Side-chain swaps in a minibinder against a STAS domain-containing protein

The binder covers a patch of helices and adjoining loops on a STAS domain-containing protein from Methanocorpusculum, where hydrophobic side chains lie among serines and acidic residues. It is an 80-residue minibinder that meets this surface with two helices. All structures here are modelled, and every verdict on binding comes from a computed score rather than a measurement.

Target sequence: MKISKTVTDSKLILELDGKLDTRSAPEFRRCAESSLDGISAITLNFAKLTYMSSVGLSIILTMKKKLGPAGTLHIINAHGLVREVFEISGFDDLLVKE

Starting binder: SEREREERAERNLRRLRALLDILLFYINLIRELGFESERFRRRRRETKRRVRRRFRRFEGEDEEFEEEKERIREVLRFLQ

Structure prediction before any mutation:
Amino acid sequence: MKISKTVTDSKLILELDGKLDTRSAPEFRRCAESSLDGISAITLNFAKLTYMSSVGLSIILTMKKKLGPAGTLHIINAHGLVREVFEISGFDDLLVKE
Amino acid sequence: SEREREERAERNLRRLRALLDILLFYINLIRELGFESERFRRRRRETKRRVRRRFRRFEGEDEEFEEEKERIREVLRFLQ
């Protein structure tokens, strides 16, 4: 899995390319944990993400918790089975409606 | 064709595994966080309903993956 990171002021954009599962989760967790200092808004771009297991969902929820109530986290371009995982698990409020 | 049948079977297997993974996530989330709030219990019940609804799609089709289906049935019975 490839992760593209863009930081502008207090905004973090991460684009995930490939599959987010137990094997790739440590890379995503490490990137997320090392990137949050000074960040108030996170956008996760899932345009190229073809699979996500619940370990990915756990990392996303941890990021959101670390931002605190004043911060925001949104997901754009979720599709296919990945979008269904958010809808079934009850976290589709993180998805930007298009 | 045989290739189209195999691709459809692979999609169905991924969907069944996703349903199971979501159920296990809620079991593990409660255990790891040590939380039993009403908000989490409500979310868990709603997720169980959504999983059961989607799982019904597979119960009427006796094609493949009975082991995965039985695991899902077992976890659905446990998760109350």
């Amino acid at each position: 899995m490839k992760i593209s990171k863009t930081v502008t002021d207090s905004k973090l954009i991460l684009e995930l390319d490939g599959k987010l599962d137990t094997r790739s989760a440590p890379e995503f967790r490490r990137c997320a944990e090392s990137s949050l200092d000074g960040i108030s808004a996170i956008t996760l771009n899932f345009a190229k993400l073809t699979y996500m297991s619940s370990v990915g969902l756990s990392i996303i929820l941890t990021m959101k918790k670390k931002l605190g109530p004043a911060g925001t986290l949104h997901i754009i371009n979720a599709h296919g089975l990945v979008r269904e995982v958010f809808e079934i698990s009850g976290f589709d409020d993180l998805l930007v409606k298009e | 064709s045989e290739r189209e049948r195999e691709e459809r079977a692979e999609r169905n297997l991924r969907r069944l595994r996703a349903l199971l993974d979501i159920l296990l996530f809620y079991i593990n989330l409660i255990r790891e966080l040590g939380f039993e709030s009403e908000r989490f219990r409500r979310r868990r019940r709603e997720t169980k309903r959504r999983v059961r609804r989607r799982f019904r799609r597979f119960e009427g089709e006796d094609e493949e993956f009975e082991e995965e289906k039985e695991r899902i049935r077992e976890v659905l019975r446990f998760l109350q």

Each variant is made from, and compared with, the best design so far, called the reference. Target residues are always marked as such; all others belong to the binder.

(1) L29Y on helix 1 and R39A and F40M on helix 2 replace residues with no steady hold on the target. The variant scores above the starting design and becomes the reference. M40 only grazes target F91, while Y29 and A39 make no lasting contact. Elsewhere, T47 gains a hydrogen bond to the backbone of target I88, and Y26 stops resting against target S89. These shifts do not clearly explain the gain.

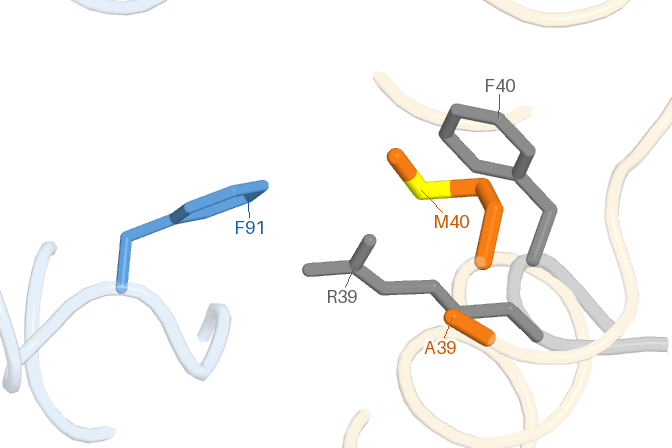
F40M and R39A near target F91, with old side chains in gray, new ones in orange and target residues in blue. Throughout, dashed lines are the polar contacts of just the one model drawn; the text follows the consensus of the predictions, so the two can differ.

(2) A18L, Y26W and R43K come together. On helix 1, A18 touches target L81 and Y26 hydrogen-bonds to the backbone of target S89; on helix 2, R43 bonds to the backbone of target G90 and lies against target G90 and F91. The combination is computed to be favorable and is carried forward. L18 now meets target V85, W26 meets target F91, and K43 keeps the backbone bond, while Y29 reaches target L61. Larger hydrophobic side chains probably cover the patch better, although no single swap can take the credit.

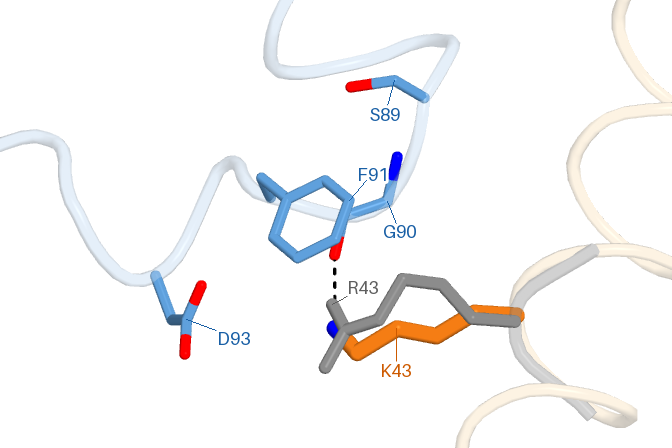
R43K beside target S89, G90, F91 and D93.

(3) R15Y replaces a helix 1 arginine that forms a salt bridge with target E84. This variant ranks better and becomes the reference. The tyrosine hydrogen-bonds to target E84 and lies against both it and target L81. In addition, L18 reaches target Y51, I22 regains a contact with target V85, and R54 forms a salt bridge with target E84. The ring likely adds hydrophobic coverage while the glutamate still finds polar partners.

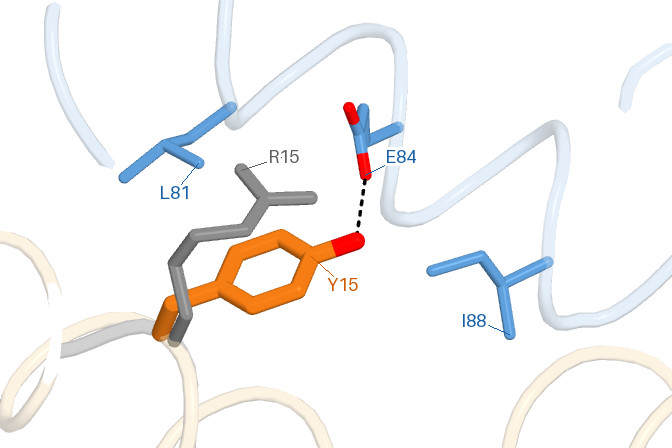
R15Y with target L81, E84 and I88.

(4) R54G removes the helix 2 side chain that pairs with target E84 and leans on target I88. The result is inferior by the score and is dropped. Glycine makes no steady contact, Y15 loses target L81 and its hydrogen bond to target E84, and I22 loses target V85. The arginine may support this whole cluster, and glycine may also loosen the helix.

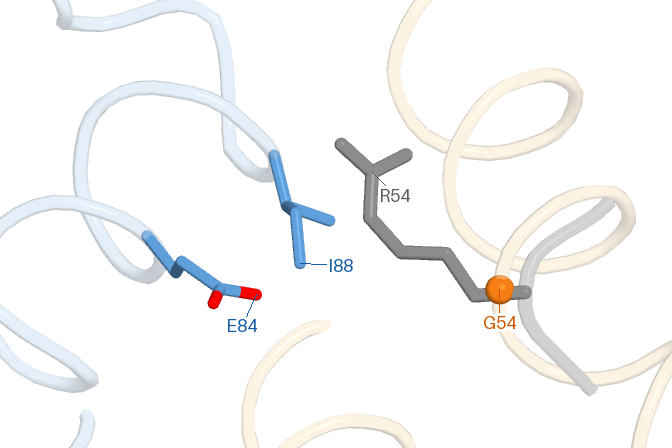
R54G with target E84 and I88.

(5) E38P changes a helix 2 residue that has no regular partner on the target. The variant ranks about level with the reference, which stays. Proline makes no contact either. Although it often disrupts helices, it appears to be tolerated here.

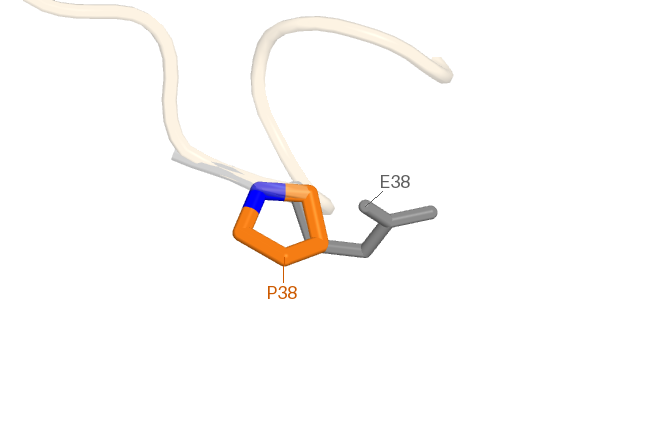
E38P, with no target residue near enough to be drawn.

(6) R17L, I22V and T47V are combined. R17 has no steady contact, I22 on helix 1 sits against target V85, I88 and S89, and T47 on helix 2 touches target I88 and S89 and hydrogen-bonds to their backbone. The variant scores far below the reference. L17 stays free, V22 falls short of target V85, and V47 keeps only a nonpolar contact with target I88. R50 also lets go of target E87 and I88. The shorter side chain at 22 and the missing hydroxyl at 47 are both plausible causes.

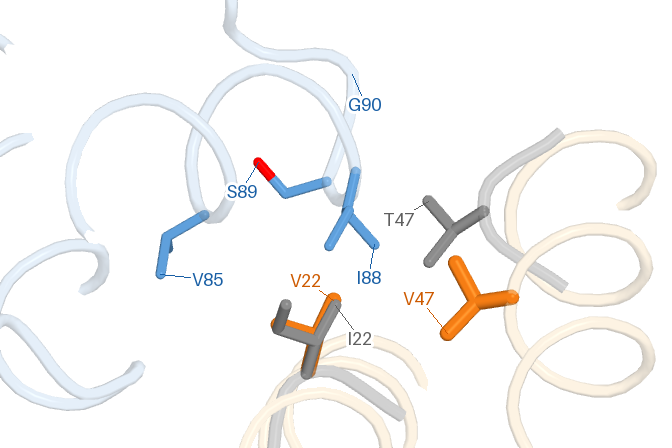
I22V and T47V with target V85, I88, S89 and G90.

(7) L24N and K43L accompany T47V. L24 on helix 1 does not engage the target, K43 bonds to the backbone of target G90 and touches target F91, and T47 bonds to the backbone just before them. The set is computed to be unfavorable. N24 finds no partner, while L43 and V47 rest on target G90 and S89, respectively, without hydrogen bonds. F25 and Y29 both lose target L61. A new salt bridge from R50 to target D92 apparently cannot offset these losses.

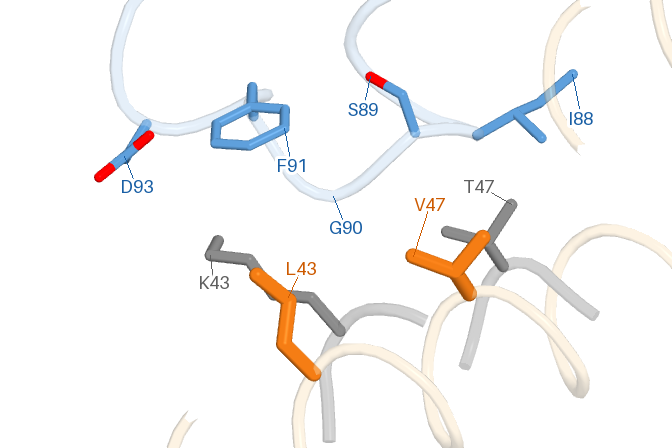
T47V and K43L with target I88, S89, G90, F91 and D93.

(8) F25Y adds a hydroxyl to a helix 1 ring nestled among target S54, L57, L61 and F91. This lone swap ranks far worse. The tyrosine keeps most of those neighbors but trades target L61 for target S58, and Y29 loses target L61 too. The largely hydrophobic site probably accommodates a hydroxyl poorly, whether for lack of room or because burying it strips away water.

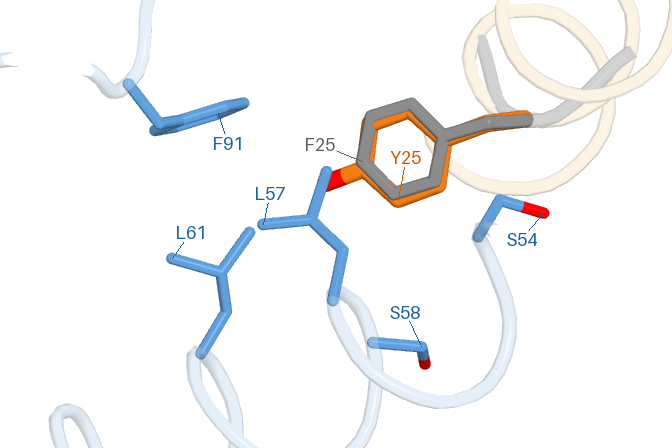
F25Y among target S54, L57, S58, L61 and F91.

(9) Y15R, W26I and K43L alter the tyrosine on target L81 and E84, the tryptophan on target F91, and the lysine bonded to the backbone of target G90. Together they score below the reference. R15 forms a salt bridge with target E84 and still touches target L81, but I26 shifts to target S89 and L43 only skims target S89 and G90. F25 also loses target F91, although Y29 picks it up. Reversing the favorable swap at 15 likely contributes, as may the lost backbone bond at 43.

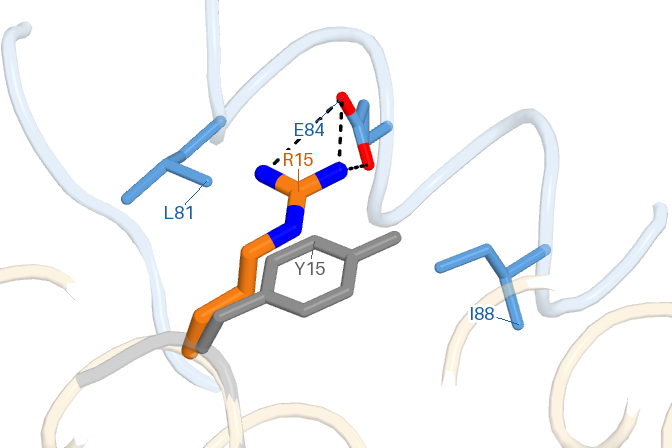
Y15R with target L81, E84 and I88.

(10) Y29L, T47V and F65N replace the tyrosine on target L61, the threonine bonded to the backbone of target I88 and S89, and a loop residue with no steady contact. By the score, the variant is inferior. Neither L29 nor N65 engages the target, and V47 merely touches target S89. Every variant carrying T47V has fallen behind, which suggests that the hydroxyl matters, although none tests it alone.

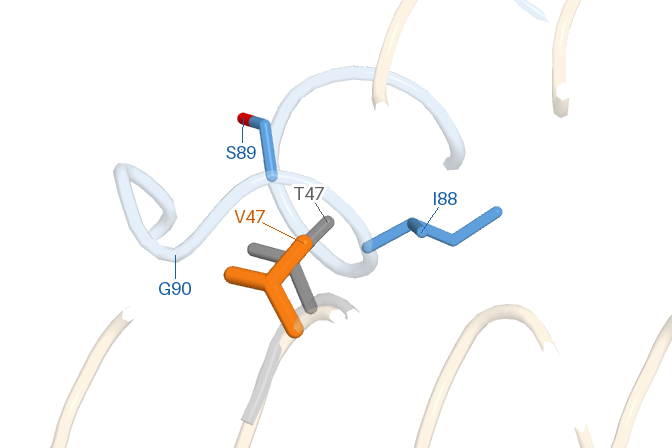
T47V with target I88, S89 and G90.

(11) L18E, F25M and K43R change the leucine against target Y51, L81 and V85, the ring among target S54, L57, L61 and F91, and the lysine at target G90 and F91. The outcome is computed to be strongly unfavorable. The binder cannot be placed reliably on the target, so no new contacts can be read. A charge facing hydrophobic residues and the loss of the ring are both reasonable suspects.

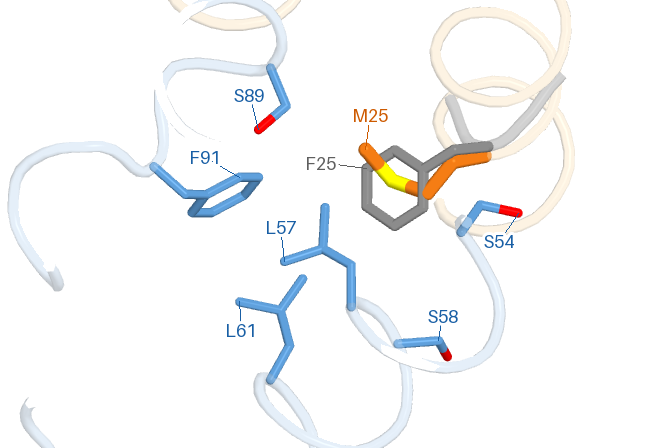
F25M with target S54, L57, S58, L61, S89 and F91.

(12) K43R, R50M and R54L all lie on helix 2. K43 and R50 bond to the backbone of target G90 and E87, respectively, R54 pairs with target E84, and both arginines lean on target I88. The variant ranks far worse. R43 touches target G90 without a hydrogen bond, M50 and L54 make no lasting contact, and T47 loses target I88. Since arginine at 43 made the backbone bond in earlier designs, the nonpolar swaps at 50 and 54 seem the likelier cause.

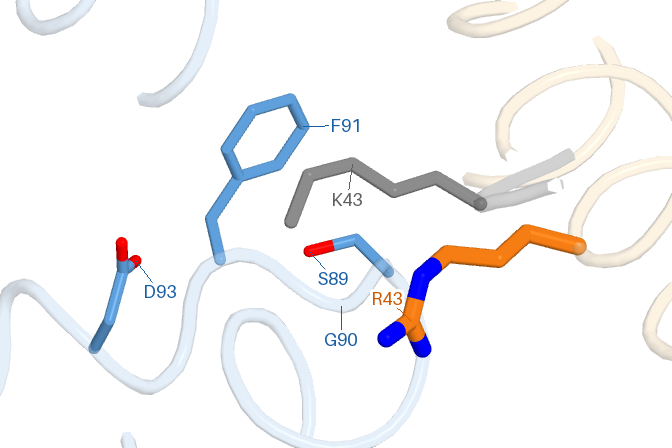
K43R with target S89, G90, F91 and D93.

(13) I22T, R50V and V51M replace the isoleucine on target V85, I88 and S89, the arginine on target E87 and I88, and a helix 2 valine that just brushes target I88. This set scores far below the reference. M51 settles against target I88, but T22 loses target V85, and V50 hardly reaches its neighbors and makes no backbone bond. Reduced hydrophobic contact at 22 and the missing arginine probably outweigh anything the methionine adds.

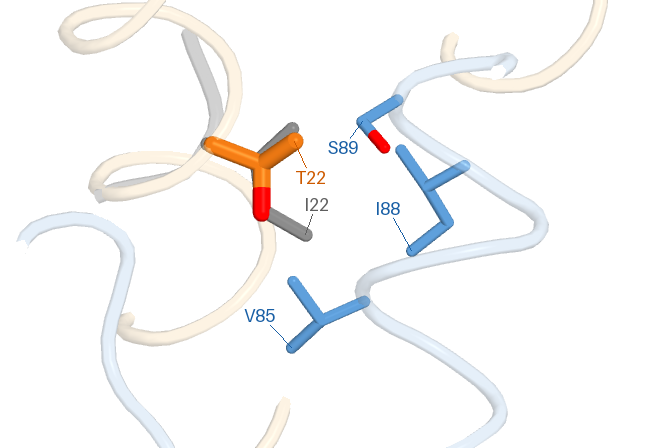
I22T with target V85, I88 and S89.

(14) D21A, T47A and V51A introduce alanine on both helices. D21 on helix 1 hydrogen-bonds to the side chain and backbone of target S54, T47 bonds to the backbone of target I88 and S89, and V51 grazes target I88. The variant is far inferior by the score. A21 disengages, A47 only touches target S89, and A51 remains marginal. Losing hydrogen bonds on both helices at once is the likely reason.

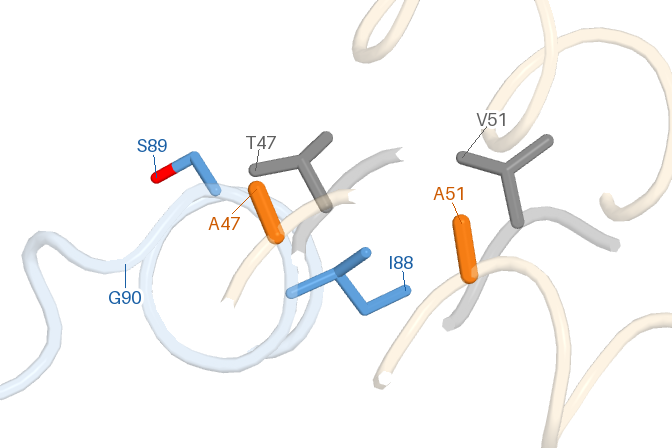
T47A and V51A with target I88, S89 and G90.

(15) L18K swaps the leucine that lies against target Y51, L81 and V85. It ranks worse than the reference. The lysine keeps target V85 and gains a salt bridge with target E84, but leaves target Y51 and L81. Hydrophobic coverage seems to be worth more here than another partner for a glutamate that Y15 and R54 already engage.

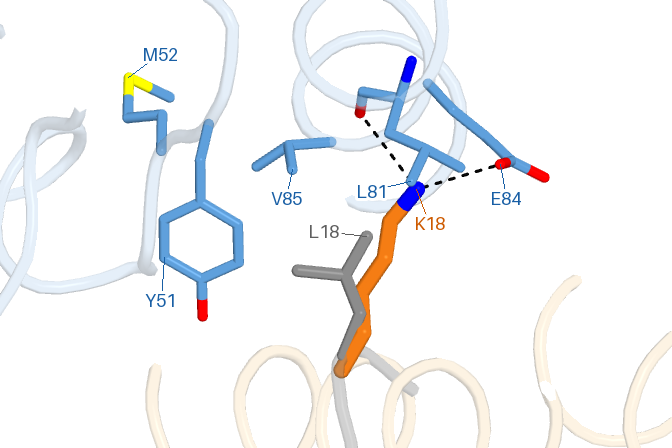
L18K with target Y51, M52, L81, E84 and V85.

(16) L19I, F25H and R50Y change a helix 1 leucine at the edge of target I88, the ring among target S54, L57, L61 and F91, and the arginine on target E87 and I88. The variant scores far below the reference, and its position on the target is too uncertain to assign contacts. A polar ring at 25 and the loss of R50 would both fit earlier results, but their effects cannot be separated.

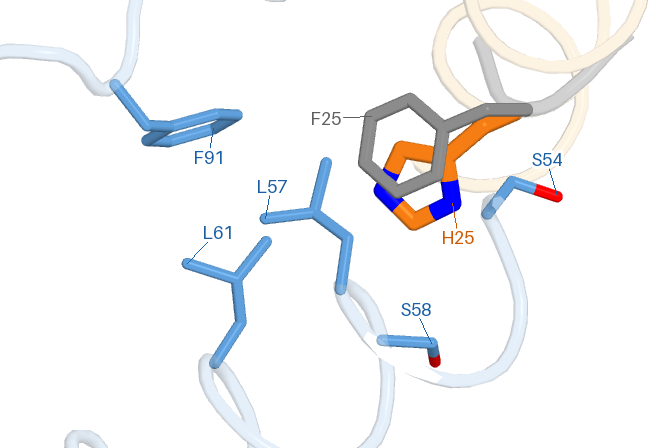
F25H with target S54, L57, S58, L61 and F91.

The best design is variant 3, which carries R15Y, A18L, Y26W, L29Y, R39A, F40M and R43K. It ranks far better than the starting binder, and its interface is predicted with confidence.

Final binder: SEREREERAERNLRYLRLLLDILLFWINYIRELGFESEAMRRKRRETKRRVRRRFRRFEGEDEEFEEEKERIREVLRFLQ

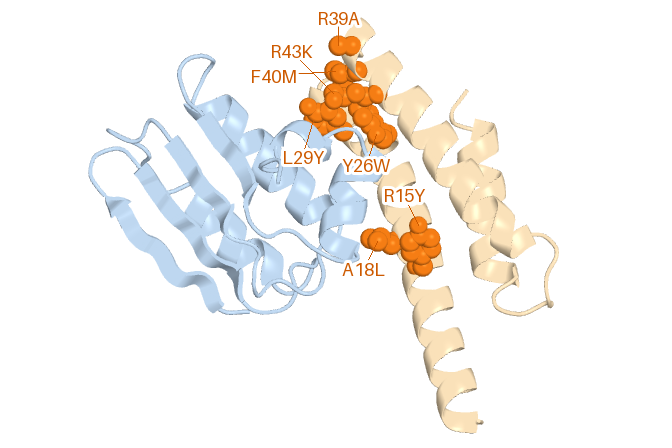
The whole final complex, with the target in pale blue, the binder in pale orange and the side chains that differ from the start as orange spheres.

Against this target, the predictions favor a largely hydrophobic face on helix 1. Single swaps support phenylalanine over tyrosine at 25, among target L57, L61 and F91; leucine over lysine at 18, against target Y51, L81 and V85; and tyrosine over arginine at 15, across target L81 and E84. Combined swaps suggest keeping isoleucine at 22 for target V85, aromatic rings at 26 and 29 for target F91 and L61, and a hydrogen-bonding aspartate at 21 for target S54.

On helix 2, the predictions favor hydrogen-bond donors. K43, T47 and R50 follow the target backbone from E87 to G90, and R54 pairs with target E84, although only R54 is tested alone. Predicted binding suffers in variants that make these donors nonpolar, shorten the side chain at 22, or put charge or polarity at 18 or 25, even when a new salt bridge appears.